# Mutational analysis of a nanobody designed against a PAAR domain-containing protein

The target is a PAAR domain-containing protein from Pseudomonadota.

Target sequence: MVRRYDILKGDRTTSDGTVMGGDSNDRIGDREQAYEQDQVWCPACQSIGRIVCDGPRMSMKGPDGREGALSDDLCVCKCDSPPRLLPSQHSSFVDM

Starting nanobody, numbered sequentially along the chain: QVQLVESGGGLVQAGGSLRLSCTASGRTLSIYSTAWFRQAPGKERDRVSAILSSDGSTWYHDSVKGRFTISRDNAKNTVYLQMNSLKPEDTAVYYCAASVISGSLRLYAYGYWGQGTQVTVSS

The two are predicted to dock like this:
């Protein structure tokens, strides 16, 4: 059993980055849920990265075909090793 | 394939109660996580409550905790939302939705949706 948590706008990365994108139509409370290709600021390389899905998942594509972002998905930026996304909540998840 | 039909909406005065029902056909609802969503005019669709297929645990939006209760009757293939102490802010179209994903609250995890039922709370 592997549990991965849904990522929200404002969630951090392993390099102190911040998820900047989210879907205004898909919220937990006031916070937007993030999707594949949403922007992530990365201070380590001072660039804007994008969420790239990595690892096992069940499909949760929005209407534009972008997958829901999960904990440990990648921030693909200018860093040699892409930072990973860290969840800020543990109530919304996918078990695999 | 599962098909969902909501019922039990209506007009009620503030402080009153309603019970919404979501009845499934085609498949037994117990294998799905089921959630109630609501959408007020001019607002985004918001998650109200969920009952998870993983372990039957429940989730509630903070704005409804202590007032609303989600439950499931497997014999009737039905999920209920008991709404007590209703407020004008609860006015919305309420939708039942179902997902094969056992724990996600993500909107697009829910692939099966009912037509919605209107709840109007007058002051």
């Amino acid at each position: 059993m592997v549990r991965r948590y849904d990522i929200l706008k404002g969630d951090r990365t392993t390099s102190d980055g911040t998820v900047m994108g989210g879907d205004s139509n898909d919220r937990i409370g006031d916070r937007e849920q993030a999707y594949e290709q949403d922007q992530v600021w990365c201070p380590a390389c001072q660039s804007i990265g994008r969420i790239v899905c990595d690892g096992p998942r069940m499909s949760m594509k929005g209407p534009d075909g972008r997958e829901g972002a999960l904990s440990d998905d990648l921030c693909v930026c200018k860093c040699d090793s892409p930072p990973r996304l860290l969840p800020s909540q543990h109530s919304s998840f996918v078990d695999m | 394939q599962v098909q969902l039909v909501e019922s039990g909406g209506g007009l009620v005065q503030a402080g009153g109660s309603l019970r919404l029902s979501c009845t499934a056909s085609g498949r037994t609802l117990s294998i799905y996580s089921t959630a109630w969503f609501r959408q007020a005019p001019g607002k985004e669709r918001d998650r109200v409550s969920a009952i998870l297929s993983s372990d039957g645990s429940t989730w509630y939006h903070d704005s409804v905790k202590g007032r609303f209760t989600i439950s499931r009757d497997n014999a009737k293939n039905t999920v209920y939302l008991q709404m007590n102490s209703l407020k004008p802010e609860d006015t919305a179209v309420y939708y039942c939705a179902a997902s094969v994903i056992s724990g996600s609250l993500r909107l697009y995890a829910y692939g099966y949706w009912g037509q919605g039922t209107q709840v109007t709370v007058s002051s």

All structures here are computer models, and all effects on binding are predicted from them rather than measured.

1. The first variant combines Gly103Glu, Ser104Asn and Tyr108His in the nanobody's CDR3, and it is strongly disfavored by the calculation. In the starting design, Gly103 and Ser104 make backbone hydrogen bonds with target Phe93, Ser104 also bonds to target Asp6, and Tyr108 rests against target Tyr35, Gly62 and Pro63. The variant has no reliable modelled placement, so the damage cannot be traced to one mutation. The starting design remains the incumbent.

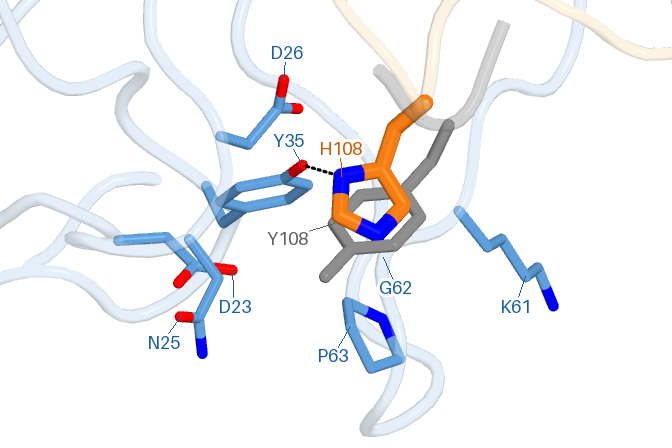
Tyr108His near target Tyr35, Gly62 and Pro63, with the old side chain in gray, the new one in orange and target residues in blue. Each close-up shows one of several predicted models, with close polar atoms joined by dashes; only those that persist from model to model count as bonds in the text.

2. With Trp59Tyr in CDR2 and Gly103Asn and Ser104Thr in CDR3, the design comes out ahead in the prediction. Tyr59 hydrogen-bonds to the backbone of target Gly29, whereas the tryptophan had no consistent partner. Asn103 keeps the backbone bond to target Phe93, lies against that residue and adds a bond to the backbone of target Ser91. Thr104 loses its backbone bond to Phe93 but still bonds to target Asp6 and now meets target Met60, plausibly through its extra methyl group. Any of these gains may contribute, and all three mutations are carried forward.

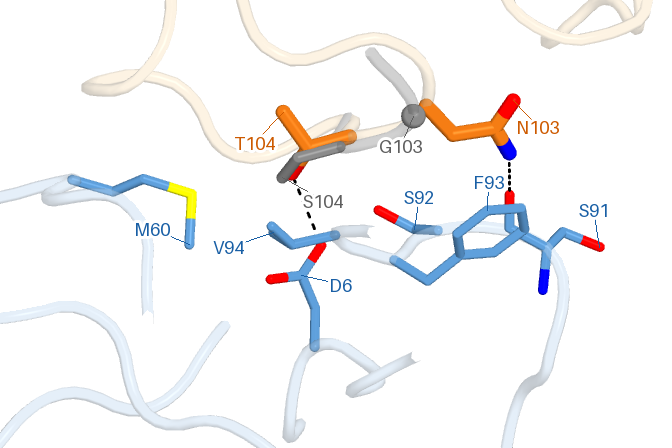
Ser104Thr and Gly103Asn beside target Asp6, Met60, Ser91 and Phe93.

3. Ile101Tyr, Leu107Phe and Tyr108Phe, all in CDR3, put the variant far behind the incumbent in the prediction. Ile101 lies against target Met58, Met60 and Val94, but tyrosine keeps only Met58. Phe107 retains the backbone bond to target Asp26 without the leucine's close packing. Phe108, which has no hydroxyl, loses both a hydrogen bond to target Asp23 and the contact with target Tyr35. Packing thins at every mutated site, suggesting that shape matters here as well as hydrophobicity.

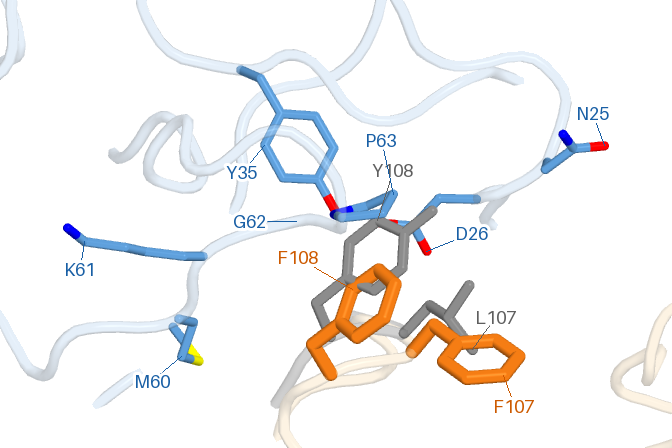
Tyr108Phe and Leu107Phe with target Asp26, Tyr35, Gly62 and Pro63.

4. The calculation heavily disfavors the combination of Arg106Leu, Leu107Ile and Tyr108Phe. In the incumbent, Arg106 forms a salt bridge with target Asp6, bonds to the backbone of target Ala34 and Ala69, and lies against target Gln33, Tyr35, Met60 and Gly68. Leucine cannot supply those polar interactions, but its two neighbors also change and the model finds no dependable binding mode, leaving the cause open.

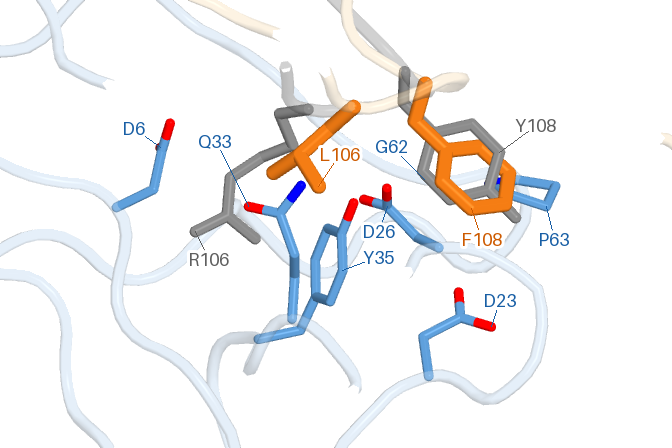
Arg106Leu and Tyr108Phe, laid onto the earlier design's pose, near target Asp6, Gln33, Tyr35 and Pro63.

5. A variant carrying Ser54Asp in CDR2, with Ile101Leu and Leu105Ser in CDR3, comes out well behind in the prediction. Ser54 only grazes target Phe93, while Asp54 brings a negative charge close to target Asp95. Leu101 keeps the two target methionines but loses Val94. Ser105 hydrogen-bonds to target Ser92, yet gives up the leucine's packing against target Ile28 and Ser92 and its backbone bond to target Gln33. Charge repulsion and lost nonpolar contact probably outweigh the few new contacts, which include some from the nanobody's Glu44 and Asp46.

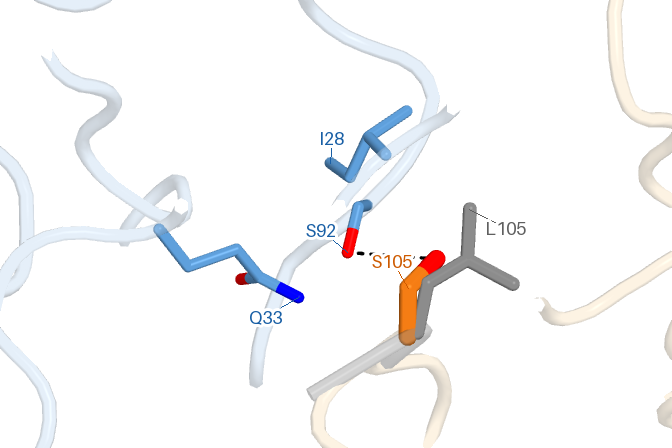
Leu105Ser with target Ile28, Gln33 and Ser92.

6. Ile101Arg, Asn103Gly and Leu107Asp together are disfavored by a wide margin in the calculation. No trustworthy complex emerges, so only the incumbent's contacts offer clues. Arginine would place a charge on the target's nonpolar Met58, Met60 and Val94, and aspartate would face the like charge of target Asp26. Glycine also removes the side chain that reaches target Ser91.

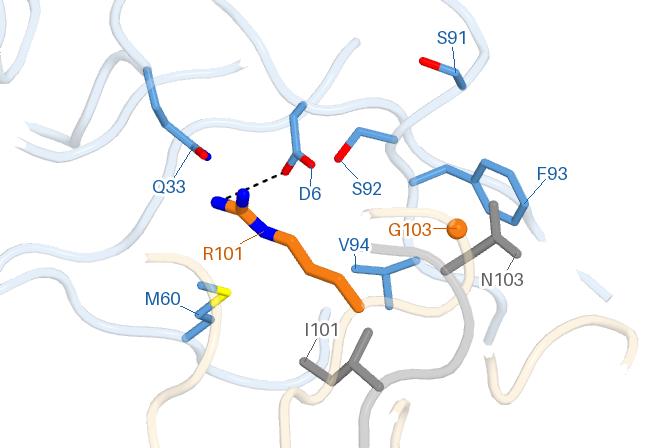
Ile101Arg and Asn103Gly near target Met60, Ser91, Phe93 and Val94.

7. Next come Leu52Phe in CDR2 and Arg106Phe and Leu107Val in CDR3, which fall far behind in the prediction. Leu52 has only a glancing contact with target Ser91. Phenylalanine at 106 cannot pair with target Asp6, and valine at 107 is shorter than the leucine lying against target Asp26. The variant's position on the target is too uncertain to show which change matters.

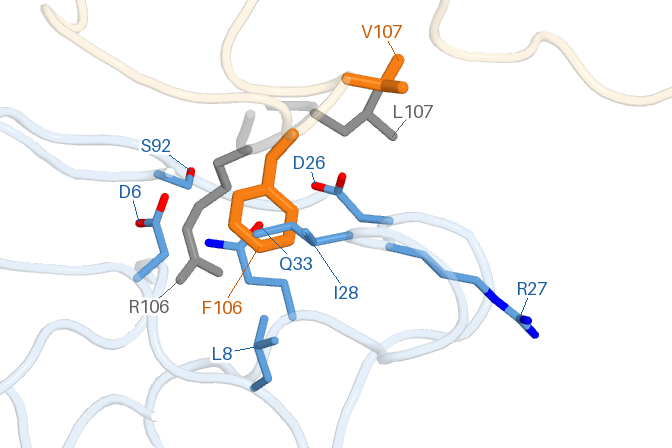
Arg106Phe and Leu107Val near target Asp6, Asp26, Ile28 and Gln33.

8. Pairing Leu105Asn with Tyr108Phe gives a variant that the calculation strongly disfavors. Asparagine is close to leucine in size but polar, which may suit the contact with target Ile28 poorly. Phenylalanine removes the hydroxyl available to target Asp23. Neither explanation can be checked, because the model does not settle on an interface.

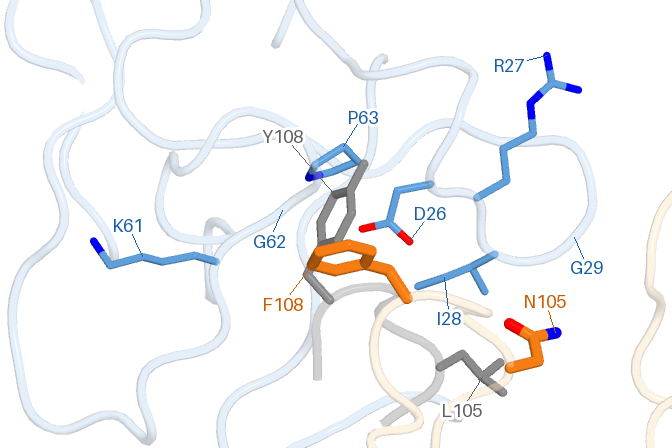
Tyr108Phe and Leu105Asn with target Asp26, Ile28, Gly62 and Pro63.

9. Ile101Val, Thr104Ile and Tyr108Phe leave the design far behind in the prediction. Each mutation is modest: valine shortens the side chain facing the target's methionines, while the other two remove hydroxyls from residues that bond to target Asp6 and Asp23. Their combined effect may be enough to loosen CDR3, although there is no reliable placement to confirm this.

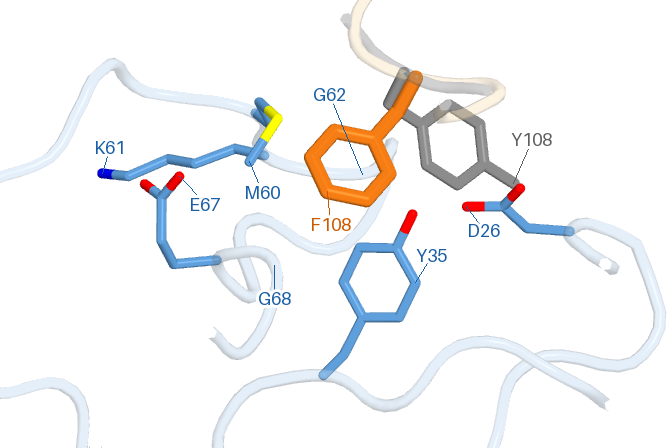
Tyr108Phe, laid onto the earlier design's pose, near target Tyr35, Lys61 and Gly62.

10. The variant with Tyr59Asn and Leu105Val is heavily disfavored by the calculation. Asn59 just brushes target Ile28 and Gly29, without the tyrosine's hydrogen bond. Val105 still meets Ile28 and keeps its backbone bond to target Ser92, but loses the packing against Ser92 and the bond to target Gln33. Nanobody Ile101 also leaves target Met60, and Tyr108 loses its bond to target Asp23. Despite new contacts with target Val94, the smaller side chains appear to seat the loops less well.

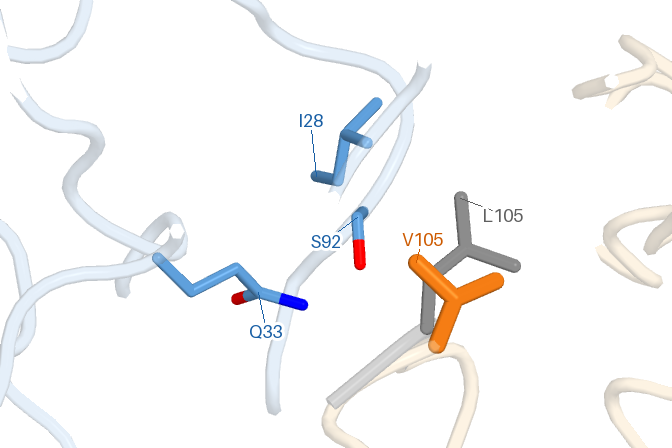
Leu105Val with target Ile28, Gln33 and Ser92.

11. Three adjacent mutations, Thr104Arg, Leu105Gln and Arg106Phe, come out far behind in the prediction. They replace the stretch of CDR3 that engages target Asp6, Ile28, Gln33 and Ser92. An arginine at 104 could in principle pair with Asp6, but the model yields no credible complex in which to assess that, and the individual effects remain unresolved.

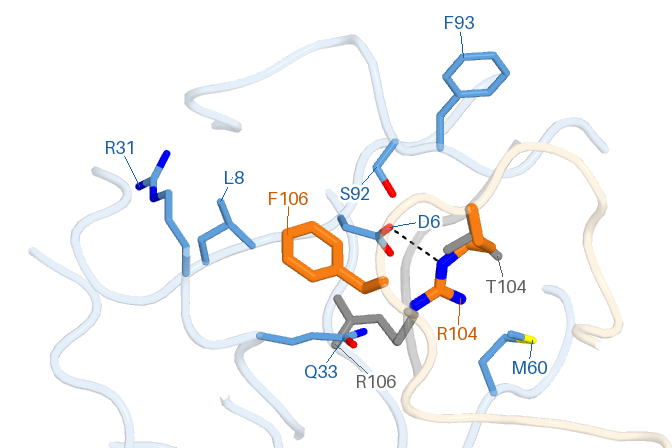
Arg106Phe and Thr104Arg near target Asp6, Gln33, Met60 and Phe93.

12. Tyr32Leu in CDR1 and Ser102Gly in CDR3 are jointly favored by the calculation. Neither position has a persistent target contact before or after mutation. The visible gain is nearby, where nanobody Thr104 recovers the backbone hydrogen bond with target Phe93. Glycine's conformational freedom may help the loop align with that target strand, but the two mutations are not tested separately. This variant becomes the incumbent.

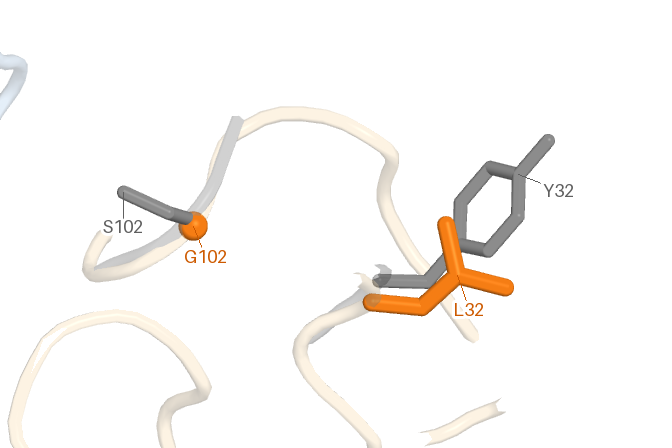
Ser102Gly and Tyr32Leu, with no target residue close enough to be drawn.

13. Leu52Thr, Val100Ser and Arg106Ile produce a variant that trails far behind in the prediction. In the incumbent, Leu52 skims target Ser91, Val100 has no regular target partner, and Arg106 bonds to target Asp6, Gln33 and the backbone of Ala34 and Ala69. The variant cannot be placed with confidence, so its contacts do not explain the result.

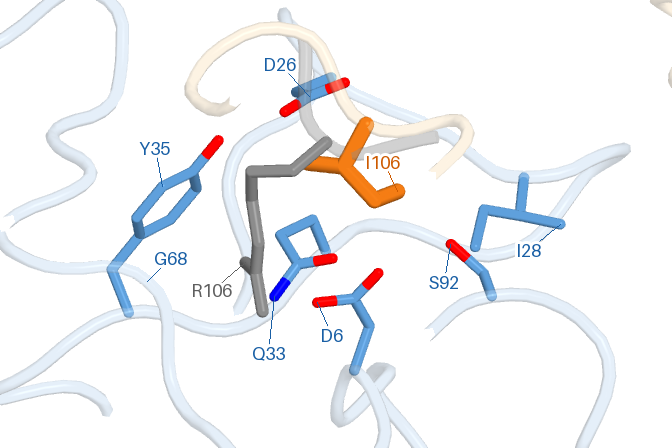
Arg106Ile near target Asp6, Gln33, Tyr35 and Gly68.

14. Combining Arg106Ile with Gly111Val is likewise strongly disfavored by the calculation, again without a dependable binding mode. Isoleucine cannot form the salt bridge to target Asp6. Gly111 has no lasting target contact, but a branched residue there could restrict the shape of CDR3. The comparison does not distinguish these possibilities.

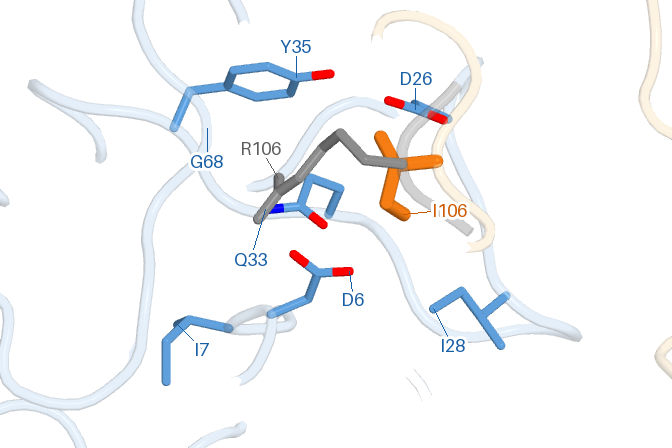
Arg106Ile with target Asp6, Asp26, Gln33 and Gly68.

15. With Tyr59Gly, Arg106Glu and Leu107Ile, the design falls a long way behind in the prediction. Glycine removes the side chain that reaches target Gly29, glutamate reverses the charge next to target Asp6, and isoleucine alters the branching beside target Asp26. Repulsion from Asp6 is a reasonable suspect, though the modelled complex is too uncertain to establish it.

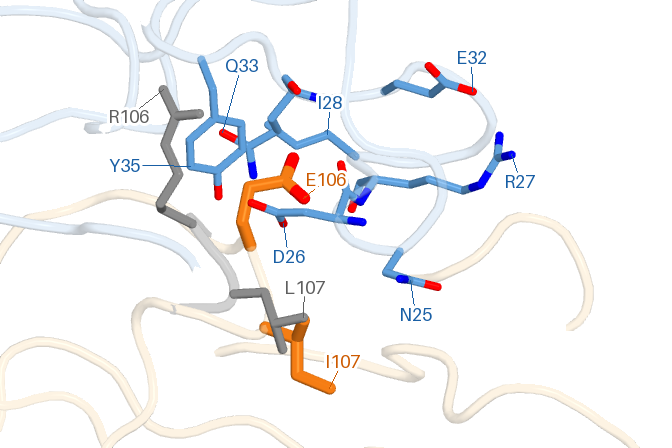
Arg106Glu and Leu107Ile, laid onto the earlier design's pose, near target Asp26, Gln33 and Tyr35.

16. The CDR3 mutations Val100Asp, Asn103Gly and Leu107Arg are disfavored by the calculation. Asp100, like the valine, stays clear of the target. Gly103 keeps the backbone bond to target Phe93 but loses the packing against it and the bond to target Ser91. Arg107 preserves the contacts with target Asp26 and adds a bond to the backbone of target Asn25, without forming a salt bridge. The losses at 103 may explain part of the decline, along with nanobody Arg106 leaving target Tyr35 and Tyr108 leaving target Lys61.

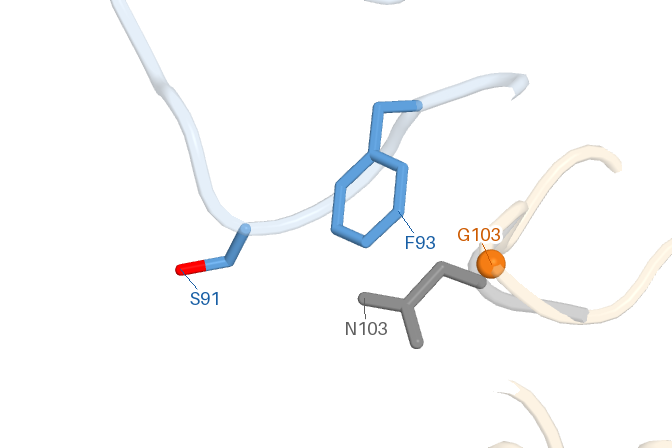
Asn103Gly beside target Ser91 and Phe93.

17. Tyr59Glu, Ile101Met and Ala109Val come out behind in the prediction. Glu59 maintains the bond to target Gly29 and adds contact with target Ile28, while Val109 meets target Met60 as the alanine does. Met101 keeps target Met58 and Met60 but loses Val94, which nanobody Thr104 now touches. As in the previous variant, the contacts of Arg106 with target Tyr35 and of Tyr108 with target Lys61 disappear. These small shifts do not clearly account for the outcome.

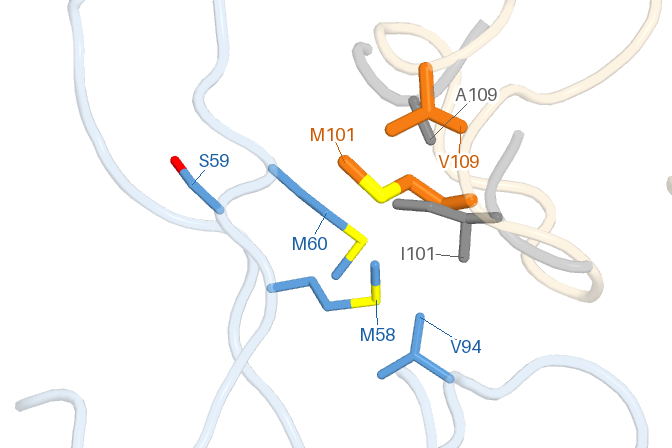
Ile101Met and Ala109Val with target Met58, Met60 and Val94.

18. The variant carrying Leu52Thr and Ser53Ala in CDR2, together with Arg106Ile, is favored by the calculation. Thr52 now sits firmly against target Ser91, and nanobody Ser54 gains a bond to that residue's backbone, although Ala53 itself, like the serine, makes no steady contact. Ile106 keeps only target Gln33 and Gly68, giving up the salt bridge and the arginine's hydrogen bonds. Nanobody Tyr59 also loses its bond to target Gly29, and Thr104 and Leu105 shed some packing. Closer CDR2 engagement may compensate. Variant 13 differs only in having serine at both 53 and 100, so Ala53, Val100 or both appear to matter, perhaps through loop shape. All three mutations enter the incumbent.

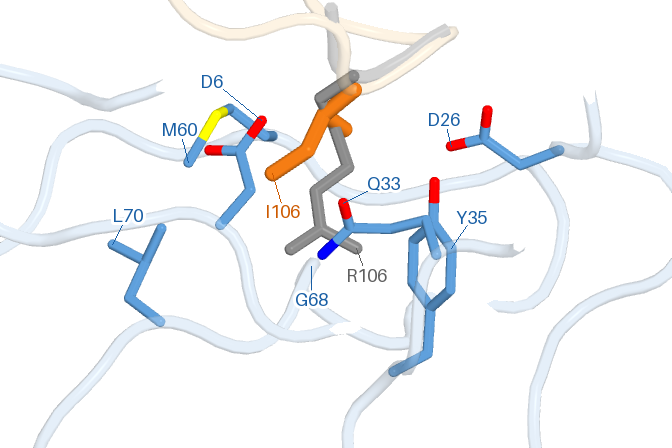
Arg106Ile among target Asp6, Gln33, Met60, Gly68 and Leu70.

19. Thr52His and Ile106Thr put the variant far behind in the prediction. Histidine is bulkier than the threonine fitted against target Ser91, and threonine at 106 offers less nonpolar surface to target Gln33 and Gly68. Either could disturb the fit, but no reliable complex is obtained to decide between them.

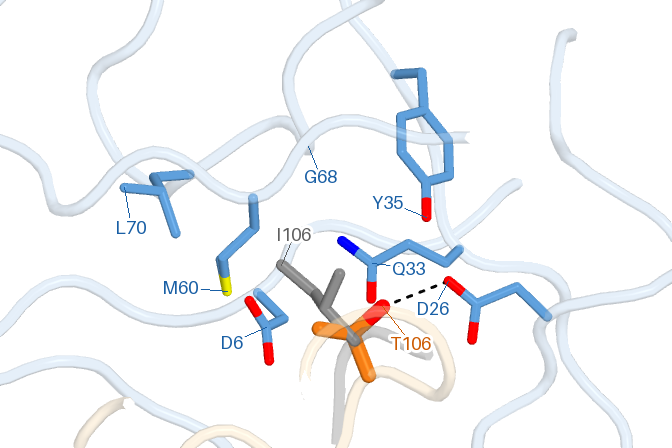
Ile106Thr near target Gln33, Met60, Gly68 and Leu70.

The best design overall is variant 18, which comes out far ahead of the start in the prediction and has a confidently modelled interface. It carries Tyr32Leu, Leu52Thr, Ser53Ala, Trp59Tyr, Ser102Gly, Gly103Asn, Ser104Thr and Arg106Ile.

Final sequence: QVQLVESGGGLVQAGGSLRLSCTASGRTLSILSTAWFRQAPGKERDRVSAITASDGSTYYHDSVKGRFTISRDNAKNTVYLQMNSLKPEDTAVYYCAASVIGNTLILYAYGYWGQGTQVTVSS

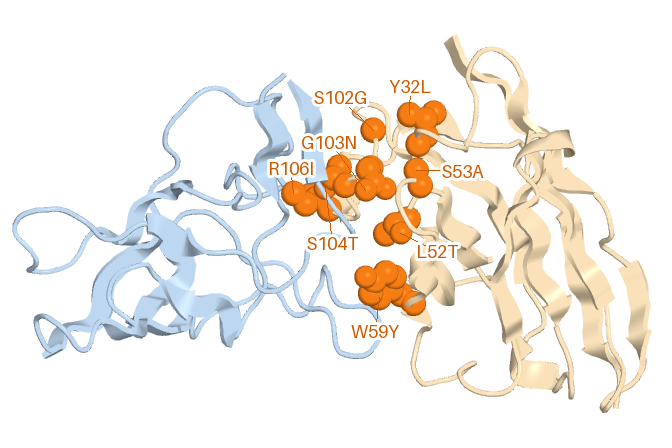
The whole final complex, with the target in pale blue, the nanobody in pale orange and side chains that differ from the start as orange spheres.

The predictions favor a CDR3 that combines backbone hydrogen bonds with well-fitted side chains. Small polar residues suit the target's Ser91 to Val94 segment: in the final model, Asn103 bonds to Ser91 and lies against Phe93, while Thr104 bonds to the Phe93 backbone and to target Asp6. Nonpolar residues suit the flanks, with Ile101 on target Met58 and Met60, Ala109 on Met60, Leu105 against target Arg31 and Ser92, and Leu107 against target Asp26. Tyr108 covers target Tyr35 and Lys61 to Pro63. Every variant that replaces Ile101, Leu105, Leu107 or Tyr108 comes out behind, though always with other mutations present. Position 106 accommodates arginine or, in the context of variant 18, isoleucine, so its salt bridge is not essential to predicted binding.

Outside CDR3, the predictions favor compact polar side chains around target Ser91, supplied by Thr52, Ser54, Asp55 and Ser57. Nanobody Tyr59 rests against target Ile28 and Arg31, and the framework contributes a backbone bond from Tyr60 to target Gly29 and a salt bridge from Arg47 to target Asp26, although Arg47 also lies near the like-charged Arg31. The results argue against acidic residues facing target Asp6, Asp26 or Asp95, a charge on the target's methionine patch, large rings at position 52, and smaller or more polar replacements for Leu105. Positions without target contacts also deserve attention, since mutations at 32 and 102 alone are enough to improve the prediction.